Mutating a minibinder against an HNH endonuclease 5 domain-containing protein

The target is an HNH endonuclease 5 domain-containing protein from a marine sediment metagenome, or possibly one domain of it.

Target sequence: MPHKCEYCGSGDGQIEWHHPIPQIYEVGVHLCQRHHSLLYGRKELYPGETRETMEADRQKIRLLVKRRVARAINRFTYYLAEAEDKFKG

Starting binder sequence: SDSDELIRAIKRADKAMKRAKKLIKENPADDEEKKEAKEEMEKLIKFLEEVVKTAKKKFLGDDDDD

Predicted starting complex, target first:
């Protein structure tokens, strides 16, 4: 199933995988090139963007990624508890 | 807030890692199933330590109060 940008919902163009934790590839967010580039500091405006909307989008995407990482931490913490239960027997 | 969610996740992970490390230290793995579980715990602790470190740097250090 083709991926869509998790911020804007677009399936047009290249959808990229952003993984904020280098050693954990499976934790990440699918973002279109436009929105993924905001995480890498893009300064150039796309058609229809203003400086204000670009910065607001960047902040919202950072929050989306932060939330995804928090939930991944919770998931790995749960896995540790499961392994602990097996260890205790 | 979203920062609070990440902070809470980190605190839970820190507590879980401390508890797991104590269990490993205090209990020898005396059969194969326990040895496998111990290895899984150690892998998860190592991963969580790296994830928490990176998350603090990228999302709390860059975003700290400013």

All structures and binding outcomes here are computed predictions, not measurements.

Summary for K34R: a neutral change in predicted binding. K34, in the binder's second helix, lies against target F87. Arginine keeps that contact and adds a hydrogen bond to the F87 backbone. Such a bond may gain little because water can satisfy the same groups. The starting design remains the template, the best design so far and the one on which the next mutant is built.

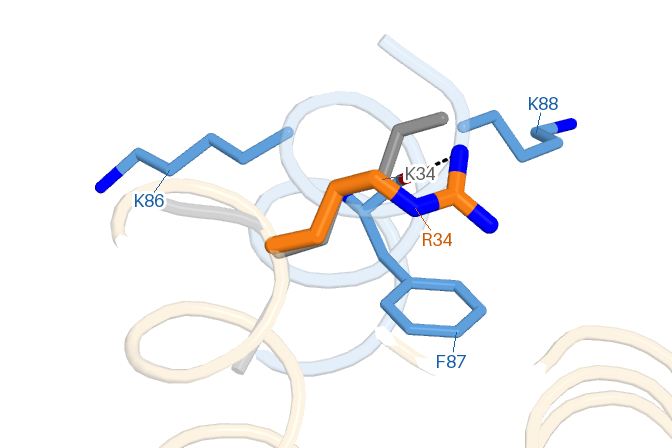
K34R beside target K86, F87 and K88, with the old side chain in gray, the new one in orange and target residues in blue. Here and below, any dashes link polar atoms that lie close in one sampled model; only those that persist from model to model count as bonds in the text.

The K38L/M41Y mutant is set against the template, and its predicted binding is about the same. In the second helix, leucine at 38 meets target F87 as lysine did, and tyrosine at 41 takes over methionine's contacts with target L80, A83, E84 and F87. Elsewhere, binder I24 reaches target F87 and binder F47 reaches target Q23, but binder R19, E40 and L44 lose packing contacts, and R19 comes near the like charge of target K88. These shifts may offset one another. Neither mutation is kept.

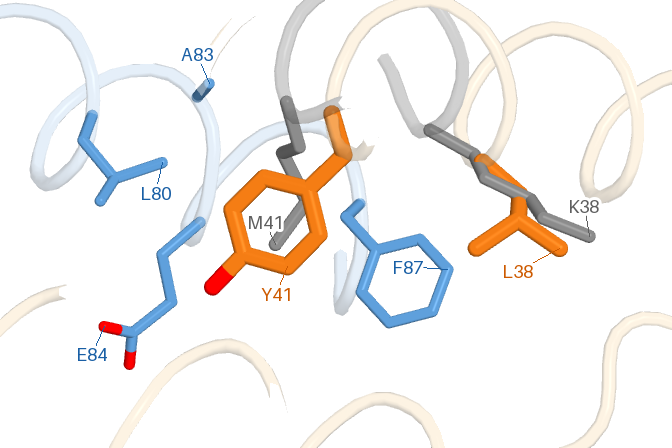
K38L/M41Y with target L80, A83, E84 and F87.

Entry E50K/V51M, predicted effect: favorable for binding. In the second helix, E50 only grazes target Q23, whereas lysine rests against target I24. V51 touches target I21, I24 and I73, while the longer methionine touches I21, A72, I73 and F76. Binder L44 also gains contact with target F76. A flexible nonpolar chain plausibly fills this hydrophobic patch better than valine, though the credit cannot be divided between the mutations. This mutant becomes the template.

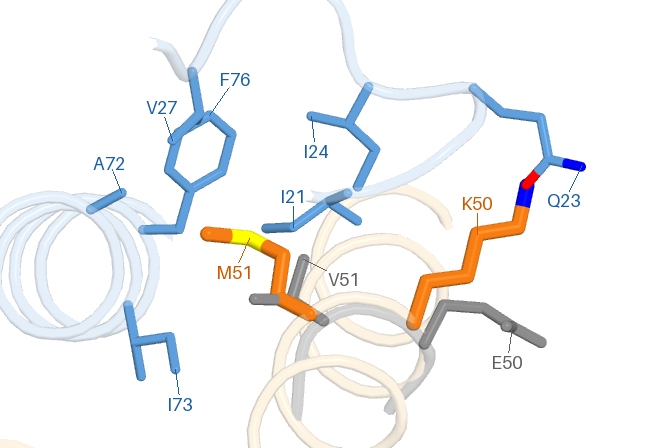
E50K/V51M with target I21, Q23, I24, A72, I73 and F76.

If the template is mutated by L6K/M51R, it is predicted to bind far less strongly. Binder L6, in the first helix, sits against target K66 and A70, and binder M51 lies among target I21, A72, I73 and F76. The mutant cannot be placed reliably on the target, so its contacts are unknown. Burying charge at these sites is a likely cause, and lysine at 6 could also repel target K66, but either mutation might account for the loss. Both are discarded.

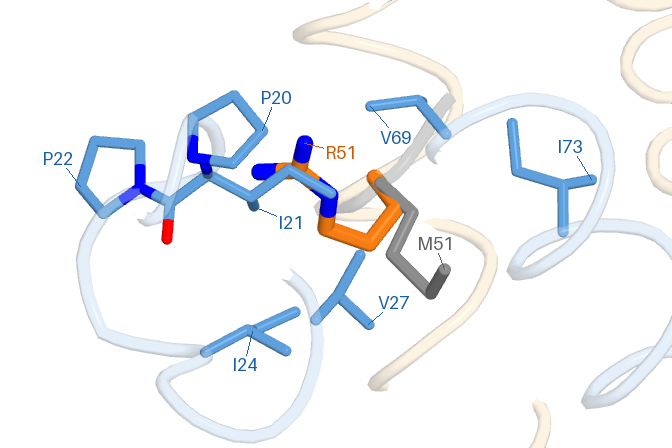
M51R, with the mutant laid onto the template's pose, near target I21, I24, V69 and I73.

Basically, L48R pushes predicted binding downward. L48, in the second helix, makes nonpolar contacts with target I73, F76 and L80. Arginine lies along target T77 and L80 and hydrogen bonds to T77 and the F76 backbone, but gives up the packing against I73 and F76. The salt bridge from binder E40 to target K86 also goes. The new polar bonds apparently do not repay the lost hydrophobic contact, and leucine stays.

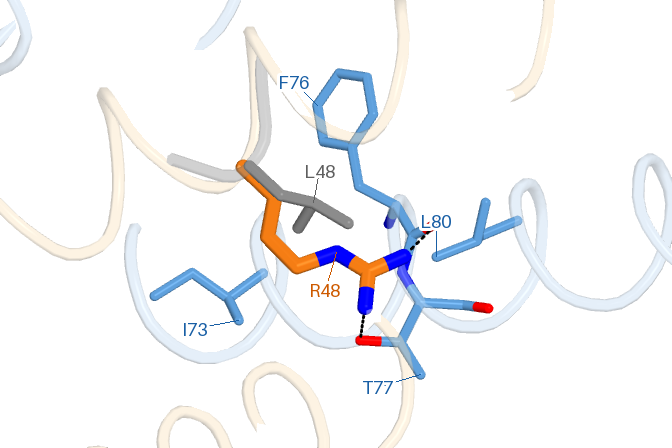
L48R with target I73, F76, T77 and L80.

It seems that A13I/A20V, placed in the template, is unfavorable to predicted binding. Both sites are in the first helix. Isoleucine at 13 presses against target I73 and T77, which alanine hardly reaches. Valine at 20 contacts target L80 and E84 but lacks the backbone hydrogen bond that A20 makes to E84. Binder L23 gains target F87, while binder I45 loses target L80. The added bulk may disturb how the helices sit, although neither mutation is tested alone. The alanines stay.

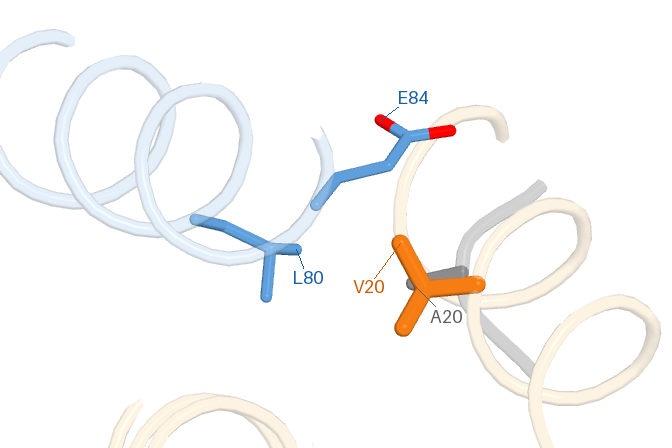
A20V with target L80 and E84.

Summary for S3N: no real change in predicted binding. Near the start of the first helix, serine and asparagine both hydrogen bond to target K66, so either small polar residue appears to serve. Binder D2 loses its salt bridge to target R67 without evident cost. The template is unchanged.

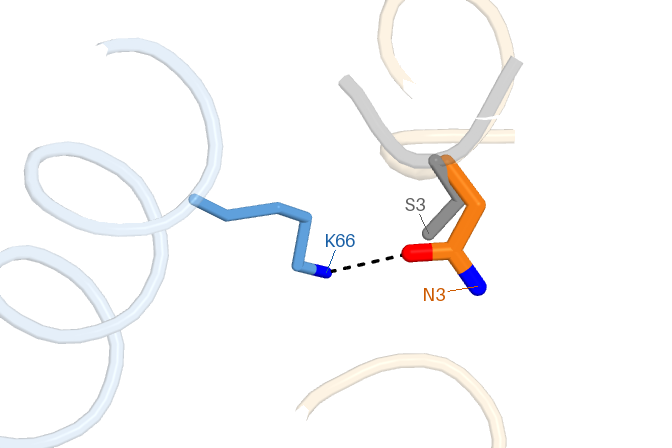
S3N with target K66.

The L44K mutant is compared with the template, and its computed binding is indistinguishable. L44, in the second helix, touches target F76, Y79 and L80, and lysine retains Y79 and L80. Binder M41 and L48 lose target L80, while binder L23, L48 and K50 gain target F87, T77 and P22, respectively. Lysine's hydrocarbon stem may stand in for leucine while its charge stays in water. The mutation is not kept.

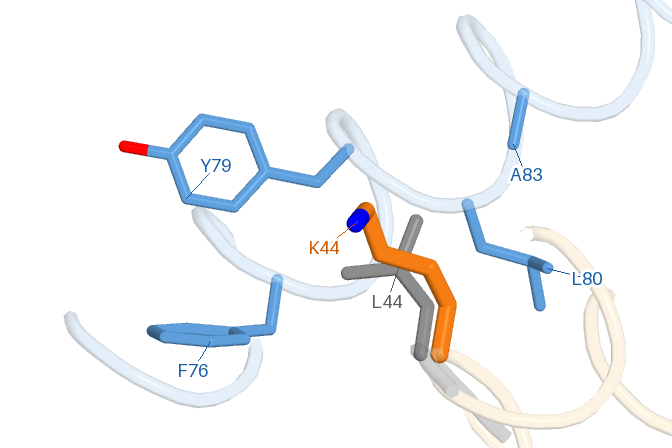
L44K with target F76, Y79, L80 and A83.

Entry A29I/F47W, predicted effect: neutral for binding. In the binder's loop, isoleucine at 29 turns a marginal contact with target F87 into a fuller one. In the second helix, tryptophan at 47 keeps phenylalanine's contacts with target I24 and F76 and extends to E26. The larger side chains touch more of the target with no clear benefit, so the template stands.

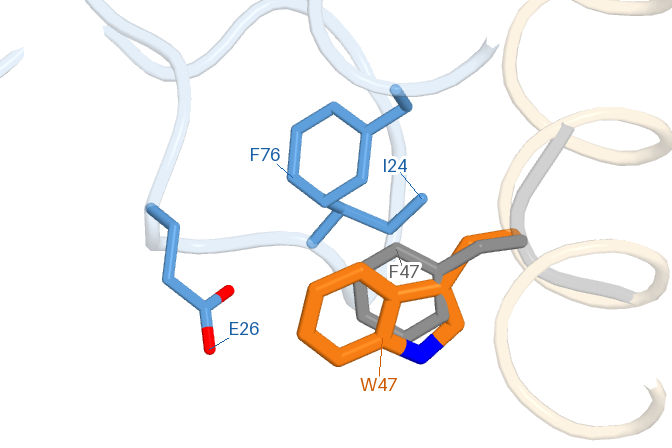
F47W with target I24, E26 and F76.

If the template is mutated by F47Q, it is expected to bind more strongly. Glutamine lies against target I24 and F76, just as phenylalanine does. Binder E40 loses its salt bridge to target K86, and binder L44 loses target F76, so the contacts do not explain the gain. One possibility is that this site is partly exposed and suits a slimmer, polar side chain better than either aromatic one. F47Q joins E50K/V51M in the template.

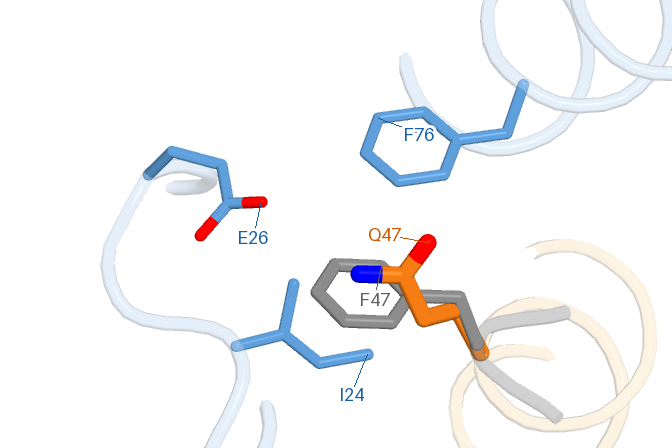
F47Q with target I24, E26 and F76.

Basically, M51H pushes modelled binding sharply downward. In the current template, binder M51 touches target I21, I24, A72, I73 and F76, of which histidine holds only I24 and F76. Its neighbors suffer too: binder Q47, L48 and K50 lose target I24, I73 and I21, respectively. A rigid polar ring probably cannot follow the hydrophobic surface as methionine does. This single mutation shows how sensitive position 51 is, and it agrees with the result for L6K/M51R. Methionine stays.

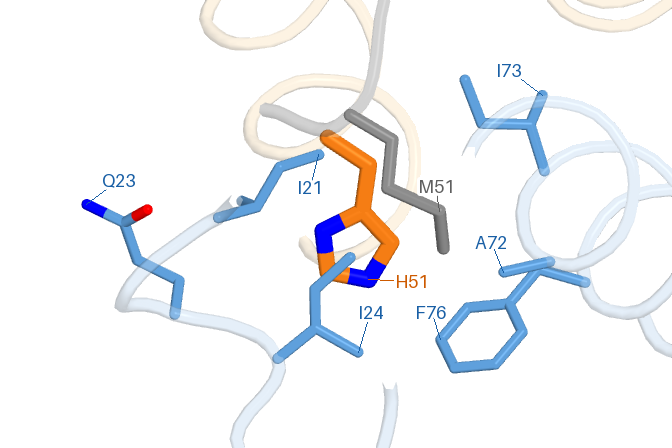
M51H with target I21, I24, A72, I73 and F76.

It seems that E33R/K34R is inconsequential for predicted binding. Early in the second helix, E33 has no lasting contact with the target, whereas arginine hydrogen bonds to the backbone of target K86 and F87. Arginine at 34 leans on target F87 as lysine does. Binder E40 regains its salt bridge to target K86, and binder K50 loses target I24. Bonds so near the end of the target chain may be too exposed to add much. Neither mutation is kept.

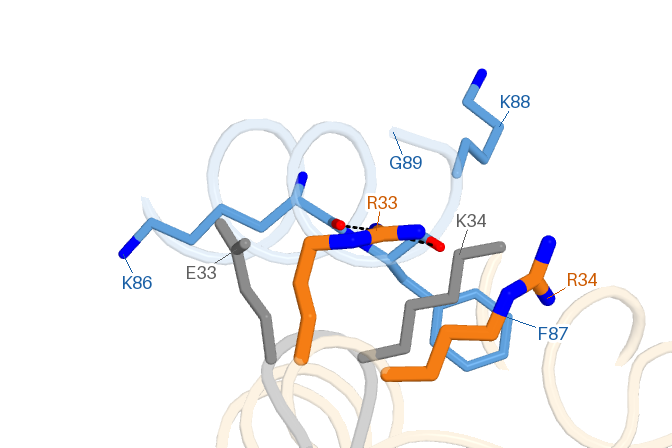
E33R/K34R with target K86, F87, K88 and G89.

Summary for K34R, now alone on the current template: a neutral change in computed binding. Both side chains rest on target F87, and the backbone hydrogen bond that arginine made in the starting design is absent. Either long, positive residue seems adequate here, and lysine stays.

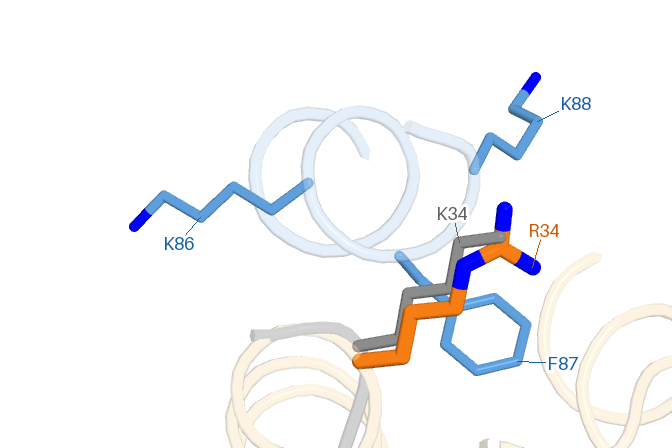
K34R with target K86, F87 and K88.

The E33R mutant is set against the template, and its predicted binding is much the same. Arginine again reaches the backbone of target K86 and F87, where glutamate has no stable partner. Binder L23 gains target F87, and the salt bridge from binder E40 to target K86 returns. Since E33R and K34R are each neutral alone, their joint result is unlikely to hide a gain cancelled by a loss. The template stands.

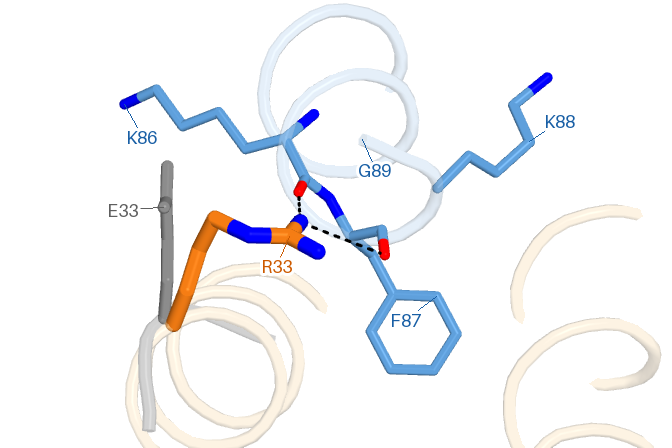
E33R with target K86, F87, K88 and G89.

Entry R12N/A16V, modelled effect: neutral for binding. In the first helix, R12 hydrogen bonds to target N74, while the shorter asparagine only brushes target T77. Valine at 16 settles against target T77 and L80, which alanine scarcely meets. Binder L23 and E40 gain target F87 and K86, respectively, and binder K58 loses its backbone hydrogen bond to target R62. Added packing may balance the lost bonds, or neither may matter much. The pair is not carried forward.

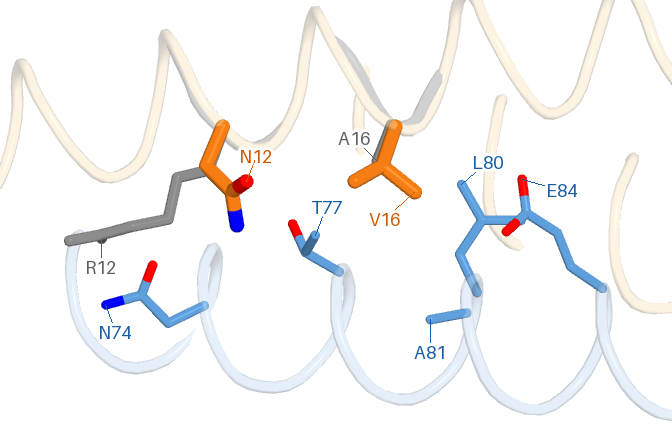
R12N/A16V with target N74, T77, L80, A81 and E84.

If the template is mutated by K34R/E40R, it is predicted to bind about as strongly. This time arginine at 34 only skims target F87 and K88, loosening lysine's contact with F87. Position 40, also in the second helix, touches target A83 whether it holds glutamate or arginine, which suggests that its charge matters little. The template is unchanged.

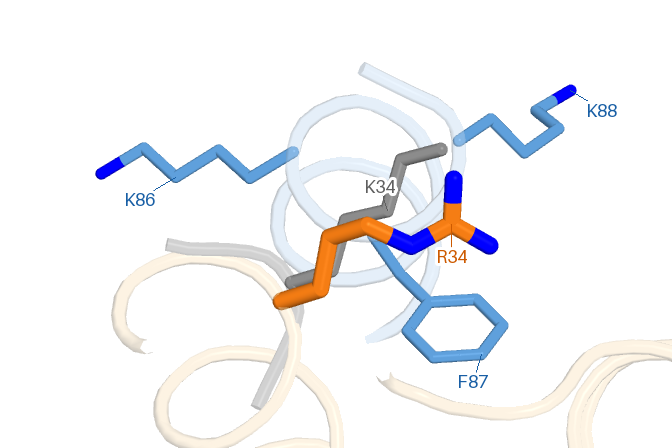
K34R with target K86, F87 and K88.

Basically, M17I moves predicted binding neither up nor down. At this first-helix site, methionine and isoleucine both make only glancing contact with target L80, though binder L48 picks up target T77 in the mutant. The position is probably too peripheral for a swap between nonpolar residues to register. Methionine stays.

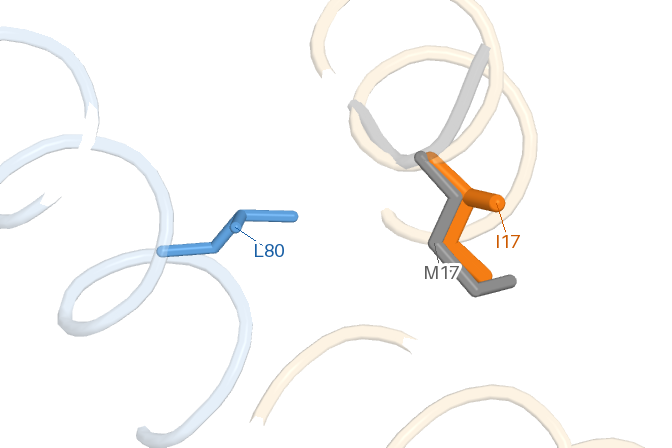
M17I with target L80.

It seems that E40R/K58E, placed in the template, makes little difference to computed binding. Position 40 again keeps its contact with target A83. Near the end of the second helix, glutamate at 58 cannot donate lysine's hydrogen bond to the backbone of target P20, but the backbone hydrogen bond with target R62 survives. Binder K50 loses target I21 and I24. The lost contacts appear dispensable in this mutant, which is not kept.

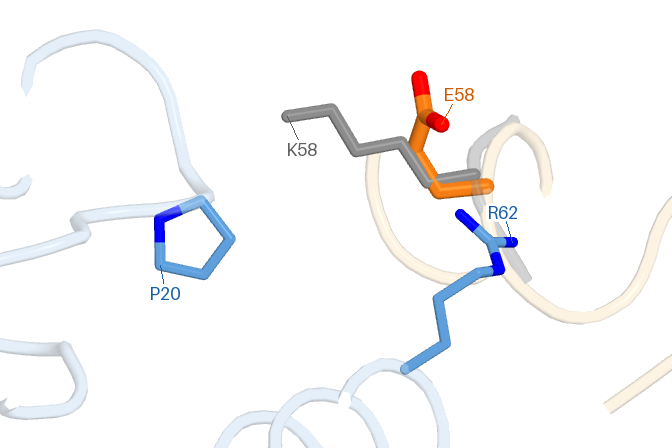
K58E with target P20 and R62.

Summary for S3E/A9V: a neutral change in predicted binding. In the first helix, glutamate at 3 loses serine's hydrogen bond to target K66 and hardly meets that residue, despite their opposite charges. Valine at 9 keeps target A70 and I73 and adds N74. Binder D2 gains packing against target R67, but binder E5 loses target A70 and its salt bridge to R71, and binder K50 loses target I24. Gains and losses may roughly cancel, and the template stands.

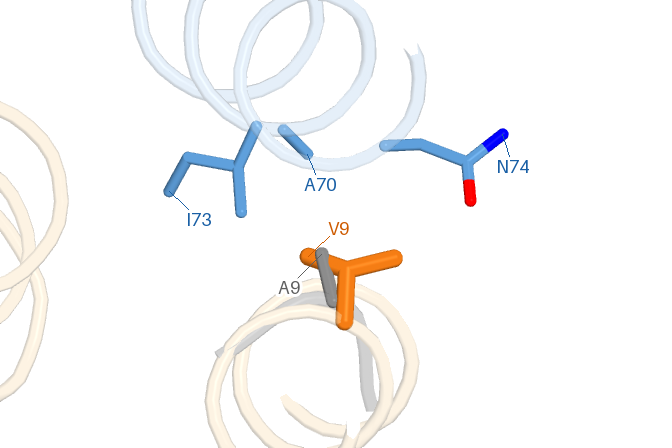
A9V with target A70, I73 and N74.

The best design overall is the starting binder with F47Q/E50K/V51M. Its predicted binding is far better than that of the start, and its interface is modelled with confidence.

Final binder sequence: SDSDELIRAIKRADKAMKRAKKLIKENPADDEEKKEAKEEMEKLIKQLEKMVKTAKKKFLGDDDDD

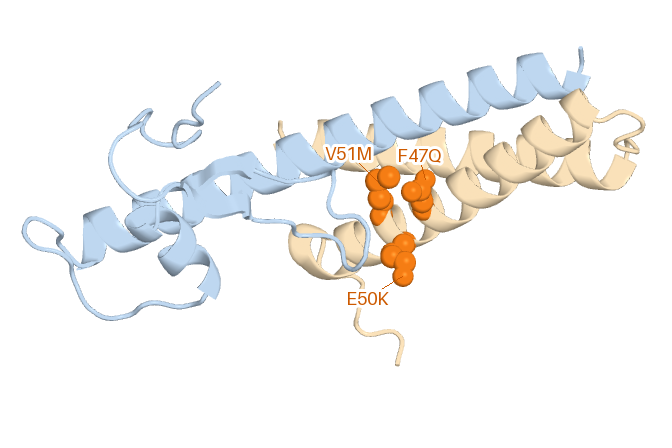
The whole final complex, with the target in pale blue, the binder in pale orange and the side chains that differ from the start as orange spheres.

The predictions favor a binder whose two helices cover the target's helical surface from R62 to K88 and reach its loop around I21 and I24. The clearest preference is for nonpolar side chains at binder positions 48 and 51: leucine against target I73, F76 and L80, and flexible methionine among target I21, I24, A72, I73 and F76. Beside them, binder position 47 does better with glutamine than with phenylalanine or tryptophan. Lysine at 50 belongs to the favored design, but its own contribution is not isolated.

The rest of the modelled interface rests on binder L6, A9 and F59 along target V65 to I73, and on binder A20, M41, L44 and I45 around target L80. Binder A37, K34 and K38 meet target F87. Binder D2, E5 and R19 form salt bridges with target R67, R71 and E84, respectively, although the first two can each be lost in a neutral mutant.

The predictions argue against arginine at binder position 48, histidine at 51, the charged pair L6K/M51R and the bulkier pair A13I/A20V. They tolerate lysine at 44 and the charge reversals tried at 33, 40 and 58, and they give no clear reward for extra hydrogen bonds or packing around target K86 and F87. Above all, they favor a close nonpolar fit around target I21, I73 and F76.